The starting design is a 72-residue minibinder directed at a phasin domain-containing protein. All structures and binding outcomes described here are predictions drawn from models of the complex, not measurements.

Target sequence: MFNFDDTSRKSKEAMDTMLKSYSDTAKGVQAIATEAAEYSKKSFQDAVNHFETLSGARSFETVFELQTGFIKSSYENFIAEATKMGEMYADLAKGAYKPYEPPVSAPSAKSPKAPQVTPTAA

Starting binder sequence: SNEMERRRIEREIGRVMRRLMVLFDEIAAARAEAIAAGGTDPELFQRVKDLVDEYLENLVRVKELVEELEAV

The two are predicted to dock like this:
Amino acid sequence: MFNFDDTSRKSKEAMDTMLKSYSDTAKGVQAIATEAAEYSKKSFQDAVNHFETLSGARSFETVFELQTGFIKSSYENFIAEATKMGEMYADLAKGAYKPYEPPVSAPSAKSPKAPQVTPTAA
Amino acid sequence: SNEMERRRIEREIGRVMRRLMVLFDEIAAARAEAIAAGGTDPELFQRVKDLVDEYLENLVRVKELVEELEAV
């Protein structure tokens, strides 16, 4: 039996469900943006500290060792951040897309499967 | 002459140091691009890796050139 009260209640429930989905997506996007900003801030602080350490170096050998270590450490930090970001995007995709098993592409950032958590292999 | 050899090595050190300065900026930009893409684009990862590898190779090259200069 259709009636106006029943149809109105179902319409409200559908709208509430859509609004909650948009709210959860917005929170996920905000978390990703916050994470990227904090990585940038930490990366800047690490660079400042590194250059201050370089200013105290008294030999070319020390300078080269410091630069080599900084570049390697910065790359490792980048890999860790990229892995974390990939997990956050995968979590966002799970909320926006119900479990979806796409066989189509190896490098799928939006797959509901686990994100790329491993560093790039050479 | 030793002085001609020193000048040649010094010019090469300068060239490699300028390349290192450019690579330092390119690595920072490539990392930022890869993070902005969500850390899931394999081409952006490969670019960062290639730039880091080149930077490290050029550091070794400058170290070798400094050692050569000291031996002259």
């Amino acid at each position: 039996m259709f009636n106006f009260d029943d149809t109105s209640r179902k319409s409200k429930e559908a709208m509430d469900t859509m609004l909650k989905s948009y709210s959860d997506t917005a929170k996920g996007v905000q978390a990703i943006a916050t994470e990227a900003a904090e990585y940038s801030k930490k990366s800047f602080q690490d660079a400042v500290n590194h250059f201050e350490t370089l200013s105290g170096a008294r030999s070319f050998e020390t300078v080269f060792e410091l630069q080599t270590g900084f570049i390697k450490s910065s790359y490792e930090n980048f890999i860790a951040e990229a892995t974390k970001m990939g997990e956050m995007y995968a979590d966002l995709a799970k909320g926006a897309y119900k479990p979806y098993e796409p066989p189509v592409s190896a490098p799928s950032a939006k797959s509901p499967k686990a994100p790329q958590v491993t560093p790039t292999a050479a | 002459s030793n002085e001609m050899e020193r000048r040649r090595i010094e010019r090469e050190i300068g060239r490699v140091m300028r390349r290192l300065m450019v690579l330092f900026d390119e690595i920072a930009a490539a990392r930022a691009e890869a993070i902005a893409a969500g850390g899931t684009d394999p081409e952006l990862f490969q670019r960062v890796k290639d730039l880091v590898d080149e930077y490290l190779e050029n550091l070794v090259r400058v170290k070798e050139l400094v050692e050569e200069l000291e031996a002259v």

The binder lays two helices, joined by a loop, against a helical and largely hydrophobic surface of the target. On binder helix 1, F24 meets target F51, F70 and I71, while R31, A34 and I35 gather around target F78. In the loop, binder G38 forms a backbone hydrogen bond with target G86.

Helix 2 provides the longer contact strip. Binder F45, V48 and V52 cover the region around target Y75 and F78, and binder Y55 hydrogen-bonds to target Q67. Binder L56, L59, V62, K63 and V66 then follow the target helix from K72 back to F60, and binder E67 lies near the similarly charged target E61. Each round alters the running best, which is initially this design.

## Round 1: K49→F and K63→R

Introduced into the running best, K49→F and K63→R are predicted to impair binding severely. Both sites lie on binder helix 2, where K49 only grazes target Y75 and K63 rests against target F64. One substitution trades a charge for an aromatic ring, and the other keeps the charge but broadens the tip of the side chain. The variant cannot be placed reliably on the target, and the loss cannot be assigned to either change. Neither is kept.

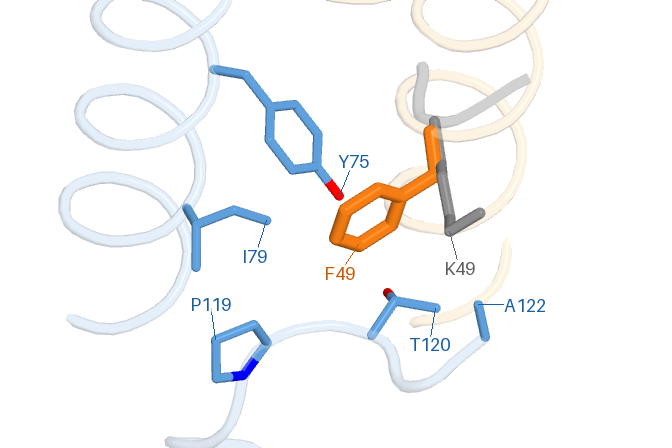
K49→F is overlaid on the earlier design's pose near target Y75 and I79, with the old side chain in gray, the new one in orange and target residues in blue. In every panel, a dashed line is a polar contact in that particular model; a bond that most other predictions lack is treated as absent in the text.

## Round 2: K63→W

K63→W renders the binder far less potent in predicted binding. Tryptophan might seem a natural partner for target F64, but no dependable bound arrangement emerges. Lysine can lay its slender hydrocarbon chain against a ring while leaving its charge in water, a fit that a rigid indole may be unable to copy. The starting design remains the running best.

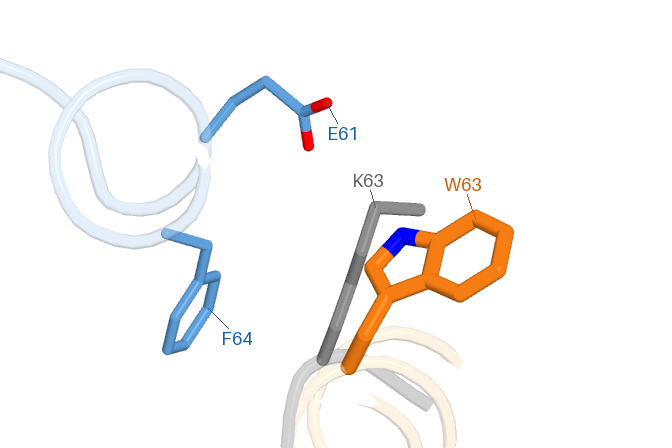
K63→W is superimposed on the earlier pose beside target E61 and F64.

## Round 3: K63→I

For K63→I, the prediction is greatly weakened binding relative to the running best. The lysine that lies against target F64 gives way to a shorter, branched, uncharged residue, and the binder's placement becomes uncertain. Since hydrophobic residues of quite different sizes both fare poorly, a nonpolar surface alone appears insufficient here. Binder K63 is retained.

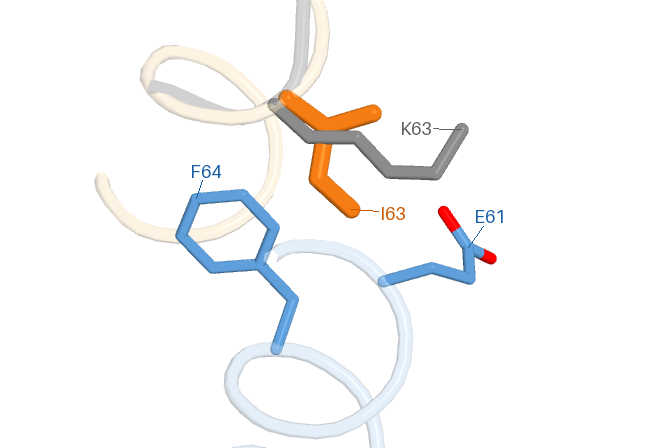
K63→I is shown on the earlier pose with target E61 and F64.

## Round 4: F24→D

The next substitution is F24→D, and it helps predicted binding greatly. On binder helix 1, phenylalanine contacts target F51, F70 and I71, whereas aspartate makes no persistent contact with the target. Giving up hydrophobic packing usually costs affinity, so the contacts do not explain the gain. Possibly the bulky ring hinders the seating of the remaining interface, and a small polar residue relieves that constraint. The D24 variant becomes the running best.

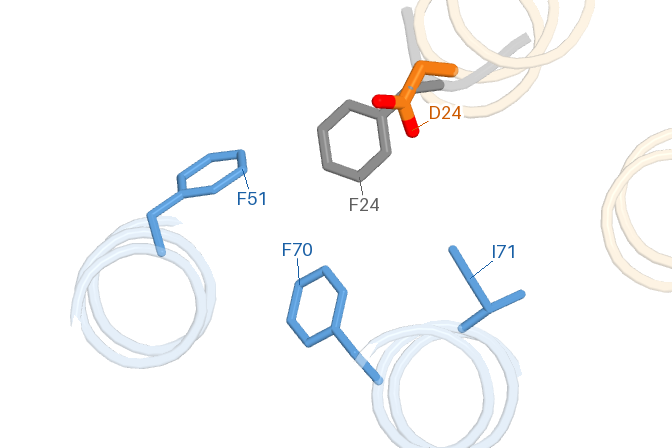
F24→D is shown with target F51, F70 and I71.

## Round 5: G38→K and V48→Y

The variant carrying G38→K and V48→Y is expected to bind much more weakly than the running best. Before the change, binder G38 in the loop hydrogen-bonds to the backbone of target G86, and V48 on helix 2 sits against target Y75 and F78. Afterward, the model offers no trustworthy complex. Losing glycine could strain the turn, and tyrosine could crowd the target's rings, but the pairing leaves the cause open. Both substitutions are dropped.

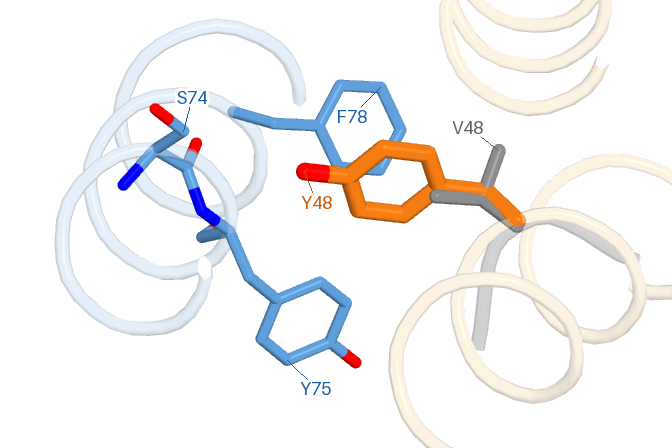
V48→Y is overlaid on the earlier pose near target S74, Y75 and F78.

## Round 6: G39→I

The G39→I variant is predicted to keep roughly the affinity of the running best. This glycine in the binder's loop only brushes target A82 and G86, and isoleucine finds no lasting contact. The neighboring hydrogen bond between binder G38 and target G86 disappears, which suggests that it is not essential. With no clear advantage, the substitution is not carried forward.

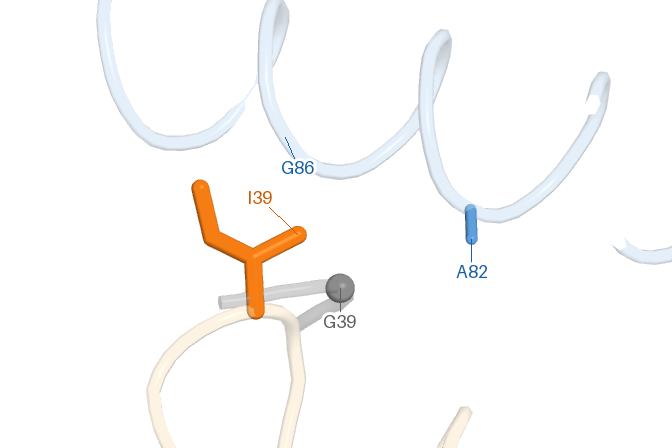
G39→I is shown beside target A82 and G86.

## Round 7: I35→Y

Swapped into the running best, I35→Y sharply impairs modeled binding. Near the end of binder helix 1, isoleucine nestles against target F78, E81, A82 and M85. Tyrosine still touches target E81 and M85, reaches A36 and Y39, and adds a hydrogen bond to E81, but it leaves F78 and A82. A compact fit beside target F78 therefore seems to be worth more than extra reach and a polar bond. Binder I35 stays.

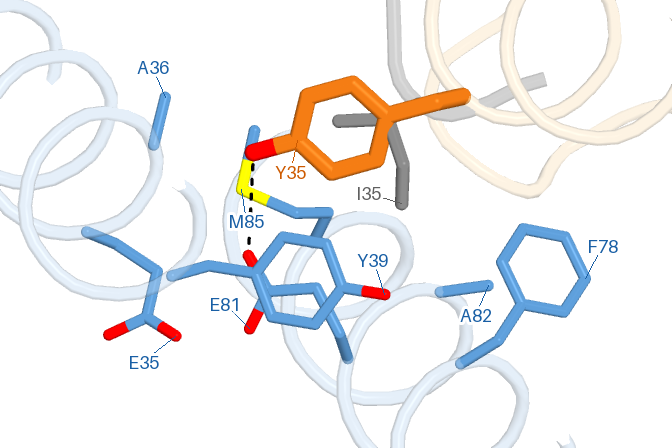
I35→Y is shown among target A36, Y39, F78, E81, A82 and M85.

## Round 8: L56→Y

L56→Y makes the design a much less potent binder in the prediction. In the running best, this leucine in the middle of helix 2 lies against target I71 and K72. The tyrosine variant has no well-defined position on the target. Its longer, flatter side chain and polar hydroxyl may fit poorly where the two helices meet, and leucine is kept.

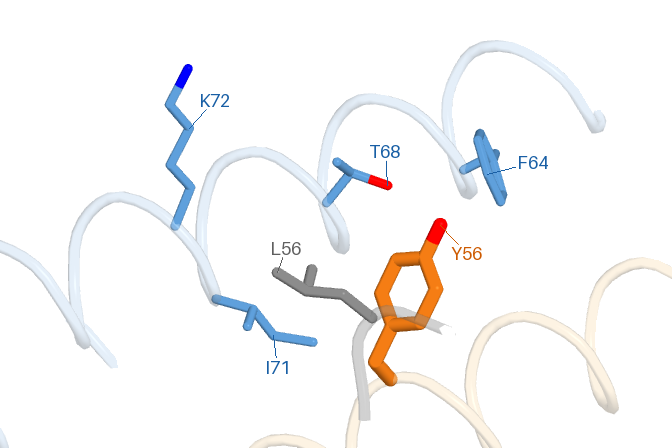
L56→Y is shown with target F64, T68, I71 and K72.

## Round 9: A34→S and I35→F

For A34→S with I35→F, computed binding falls far below that of the running best. On binder helix 1, serine preserves alanine's contact with target F78, while phenylalanine keeps the partners of isoleucine and adds target Y39. Elsewhere, binder G38 loses its hydrogen bond to target G86, and binder F45 parts from target I79.

The same hydrogen bond is lost without clear cost in round 6, so it is unlikely to be the whole explanation. A ring at position 35 may disturb nearby packing, consistent with round 7, although the more polar serine could also contribute. Neither change is adopted.

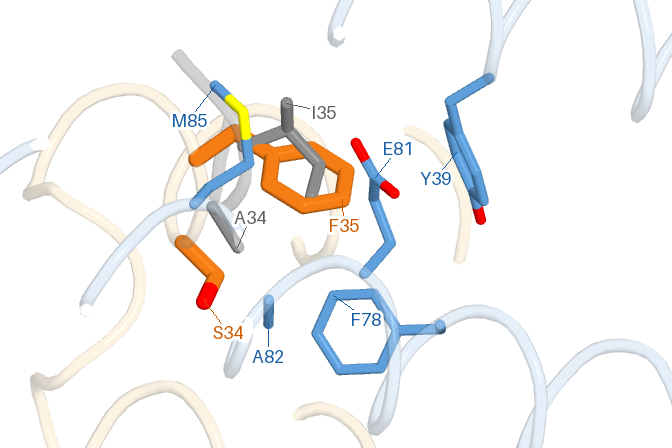
I35→F and A34→S are shown with target Y39, F78, E81, A82 and M85.

## Round 10: R31→V and I35→F

Next come R31→V and I35→F, which together hurt predicted binding badly. Both original residues on binder helix 1 touch target F78, and I35 also meets target E81, A82 and M85. The altered complex is too uncertain for its contacts to be read. An aromatic residue at position 35 again accompanies a large loss, but the shorter, uncharged residue at 31 may share responsibility. The running best is unchanged.

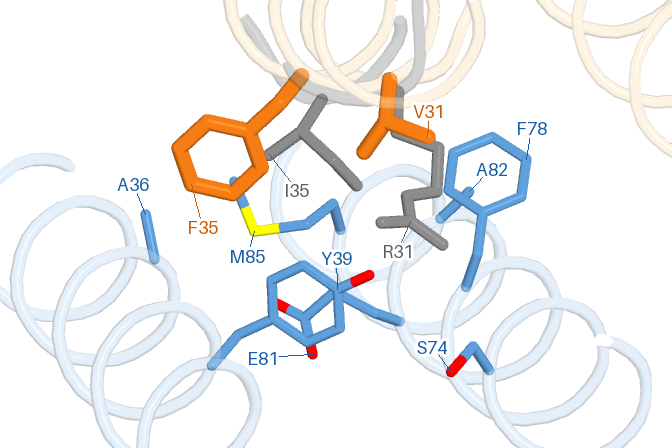
I35→F and R31→V are superimposed on the earlier pose near target Y39, S74, F78, E81, A82 and M85.

## Round 11: K63→T

The K63→T variant is expected to show far weaker binding than the running best. Binder K63 now lies against target F60 as well as F64, and with threonine there the model settles on no reliable arrangement. A small polar residue thus serves no better than tryptophan or isoleucine does in the starting design. Lysine's flexible reach, its charge or both probably matter, and it stays.

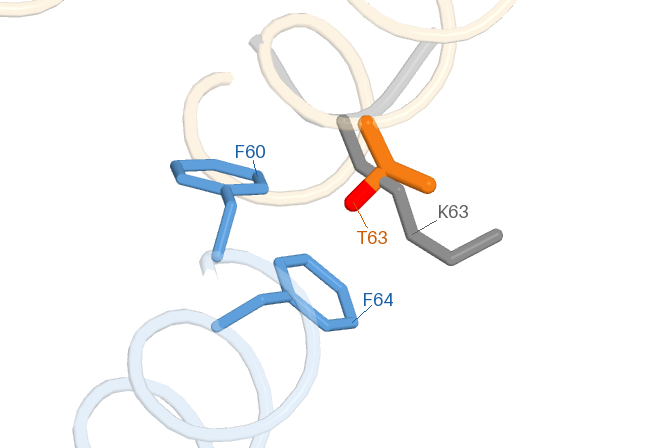
K63→T is overlaid on the earlier pose beside target F60 and F64.

## Round 12: V48→L and V52→L

The variant with V48→L and V52→L is predicted to lose much of its affinity. These valines occupy successive turns of binder helix 2, both against target Y75, with V48 also touching target F78. Leucine preserves their hydrophobic character, yet the variant has no convincing bound position. The space beside the rings may be too shallow for longer side chains at one or both sites. The valines are retained.

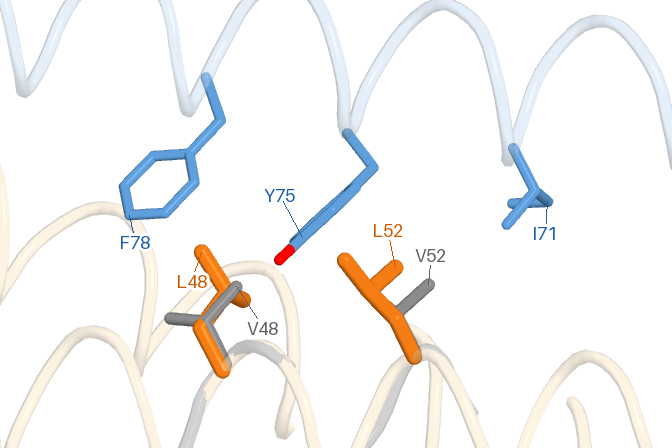
V48→L and V52→L are shown on the earlier pose with target I71, Y75 and F78.

## Round 13: R31→K and F45→L

Placed in the running best, R31→K and F45→L boost predicted binding. On binder helix 1, lysine keeps both arginine's positive charge and its contact with target F78. On helix 2, leucine also stays against target F78 but gives up phenylalanine's contacts with I79 and A82. Farther along, binder V60 gains a contact with target F64.

Slimmer side chains around target F78 may let helix 2 settle better along its length, though neither substitution can be credited alone. Both join D24 in the new running best.

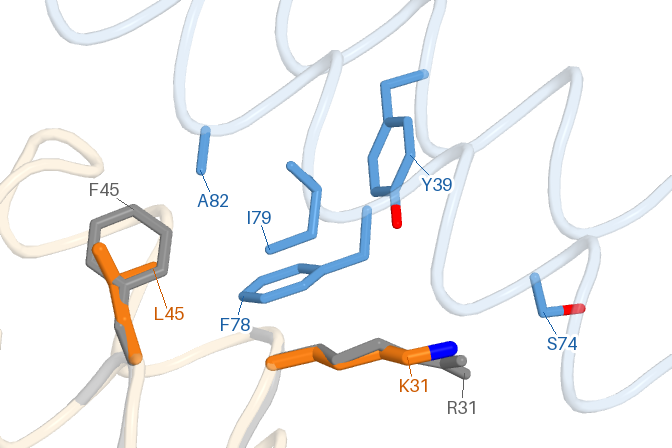
F45→L and R31→K are shown with target Y39, S74, F78, I79 and A82.

## Round 14: A34→L

A34→L leaves the binder with far lower predicted potency. Alanine on binder helix 1 presents only a methyl group to target F78, and the leucine variant cannot be positioned with confidence. A plausible reading is that the helix approaches this ring too closely to accommodate a larger side chain. Alanine is kept.

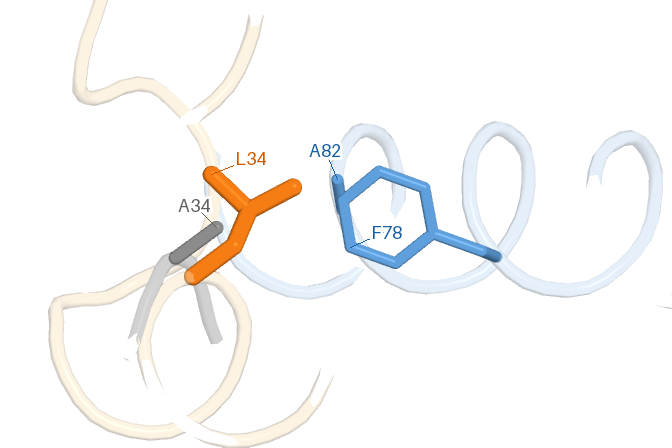
A34→L is overlaid on the earlier pose near target F78 and A82.

## Round 15: L45→K

For L45→K, predicted binding is essentially unchanged relative to the running best. Leucine near the start of binder helix 2 rests on target F78, whereas lysine only skims F78 and A82. Tolerance of both a charge and looser packing suggests that this position lies at the rim of the interface, where a lysine tip can reach water. The running best keeps L45.

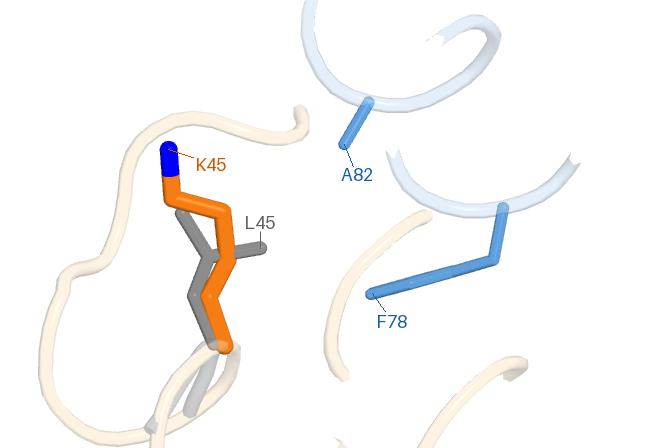
L45→K is shown beside target F78 and A82.

## Round 16: V48→I

The substitution here is V48→I, and it hurts modeled binding greatly. Isoleucine on binder helix 2 touches target Y75 and F78 just as valine does, but the binder shifts on the target and its A34 loses contact with target F78. A single added carbon may be enough to push the surfaces out of register. This fits the losses seen with tyrosine and leucine at position 48, now without a second substitution to confuse the comparison. Valine stays.

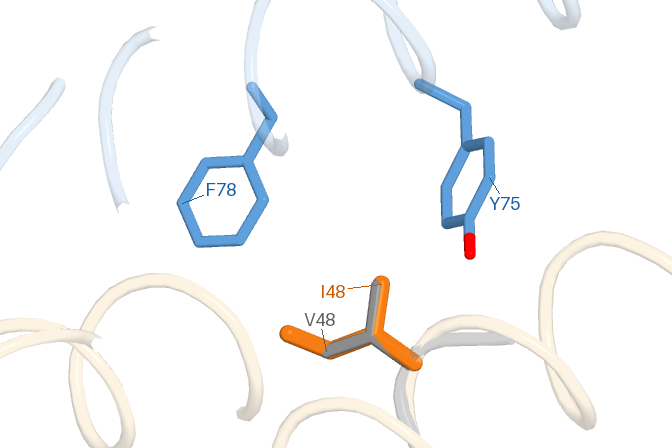
V48→I is shown with target Y75 and F78, with the old binder superimposed on the new pose.

## Round 17: I35→E

The I35→E variant is expected to bind far more weakly than the running best. Isoleucine on binder helix 1 fits against target F78, E81, A82 and M85, while glutamate yields no credible complex. A carboxylate would probably be costly to bury in this mostly nonpolar patch and could also repel target E81. The substitution is not kept.

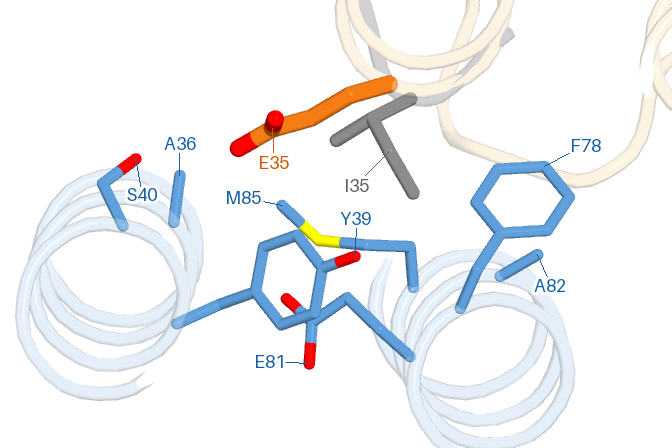
I35→E is overlaid on the earlier pose among target Y39, F78, E81, A82 and M85.

## The resulting design

The best design overall is the round 13 variant, which carries F24→D, R31→K and F45→L. It is predicted to bind far better than the starting design, and its interface is modeled with confidence.

Final binder sequence: SNEMERRRIEREIGRVMRRLMVLDDEIAAAKAEAIAAGGTDPELLQRVKDLVDEYLENLVRVKELVEELEAV

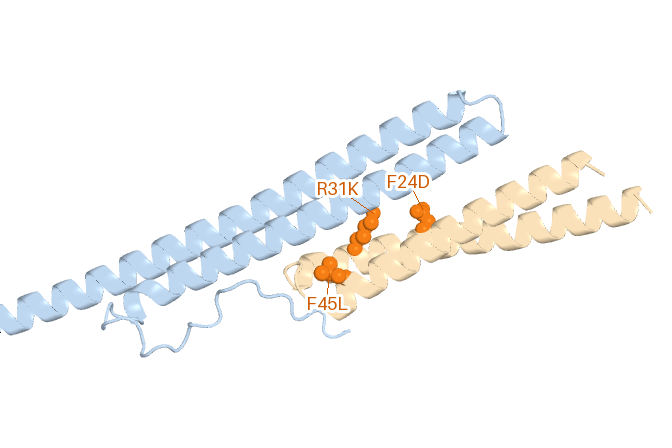
The whole final complex is shown with the target in pale blue, the binder in pale orange and the side chains that differ from the start as orange spheres.

## What the target wants from a binder

The predictions favor compact side chains fitted closely around the target's aromatic residues. Binder K31, A34, I35, L45 and V48 surround target F78, and binder V48, K49 and V52 meet target Y75. Single substitutions most clearly support alanine at 34, isoleucine at 35 and valine at 48. Lysine at 31 and leucine at 45 are favored as a pair, although position 45 also accepts lysine.

Farther along helix 2, the models prefer leucine to tyrosine at 56, against target T68, I71 and K72, and they prefer lysine at 63, against target F60 and F64. Binder Y55 hydrogen-bonds to target Q67, and binder L59, V60, V62 and V66 complete the hydrophobic strip, though these positions are not varied. At binder position 24, an aspartate with no lasting target contact is strongly favored over a phenylalanine that packs against the target.

The predictions argue against added bulk at binder positions 34, 48 and 56, an aromatic or acidic residue at 35, and an uncharged replacement at 63. On this surface, predicted affinity appears to depend more on side chains that match the available space than on larger ones that reach more of the target.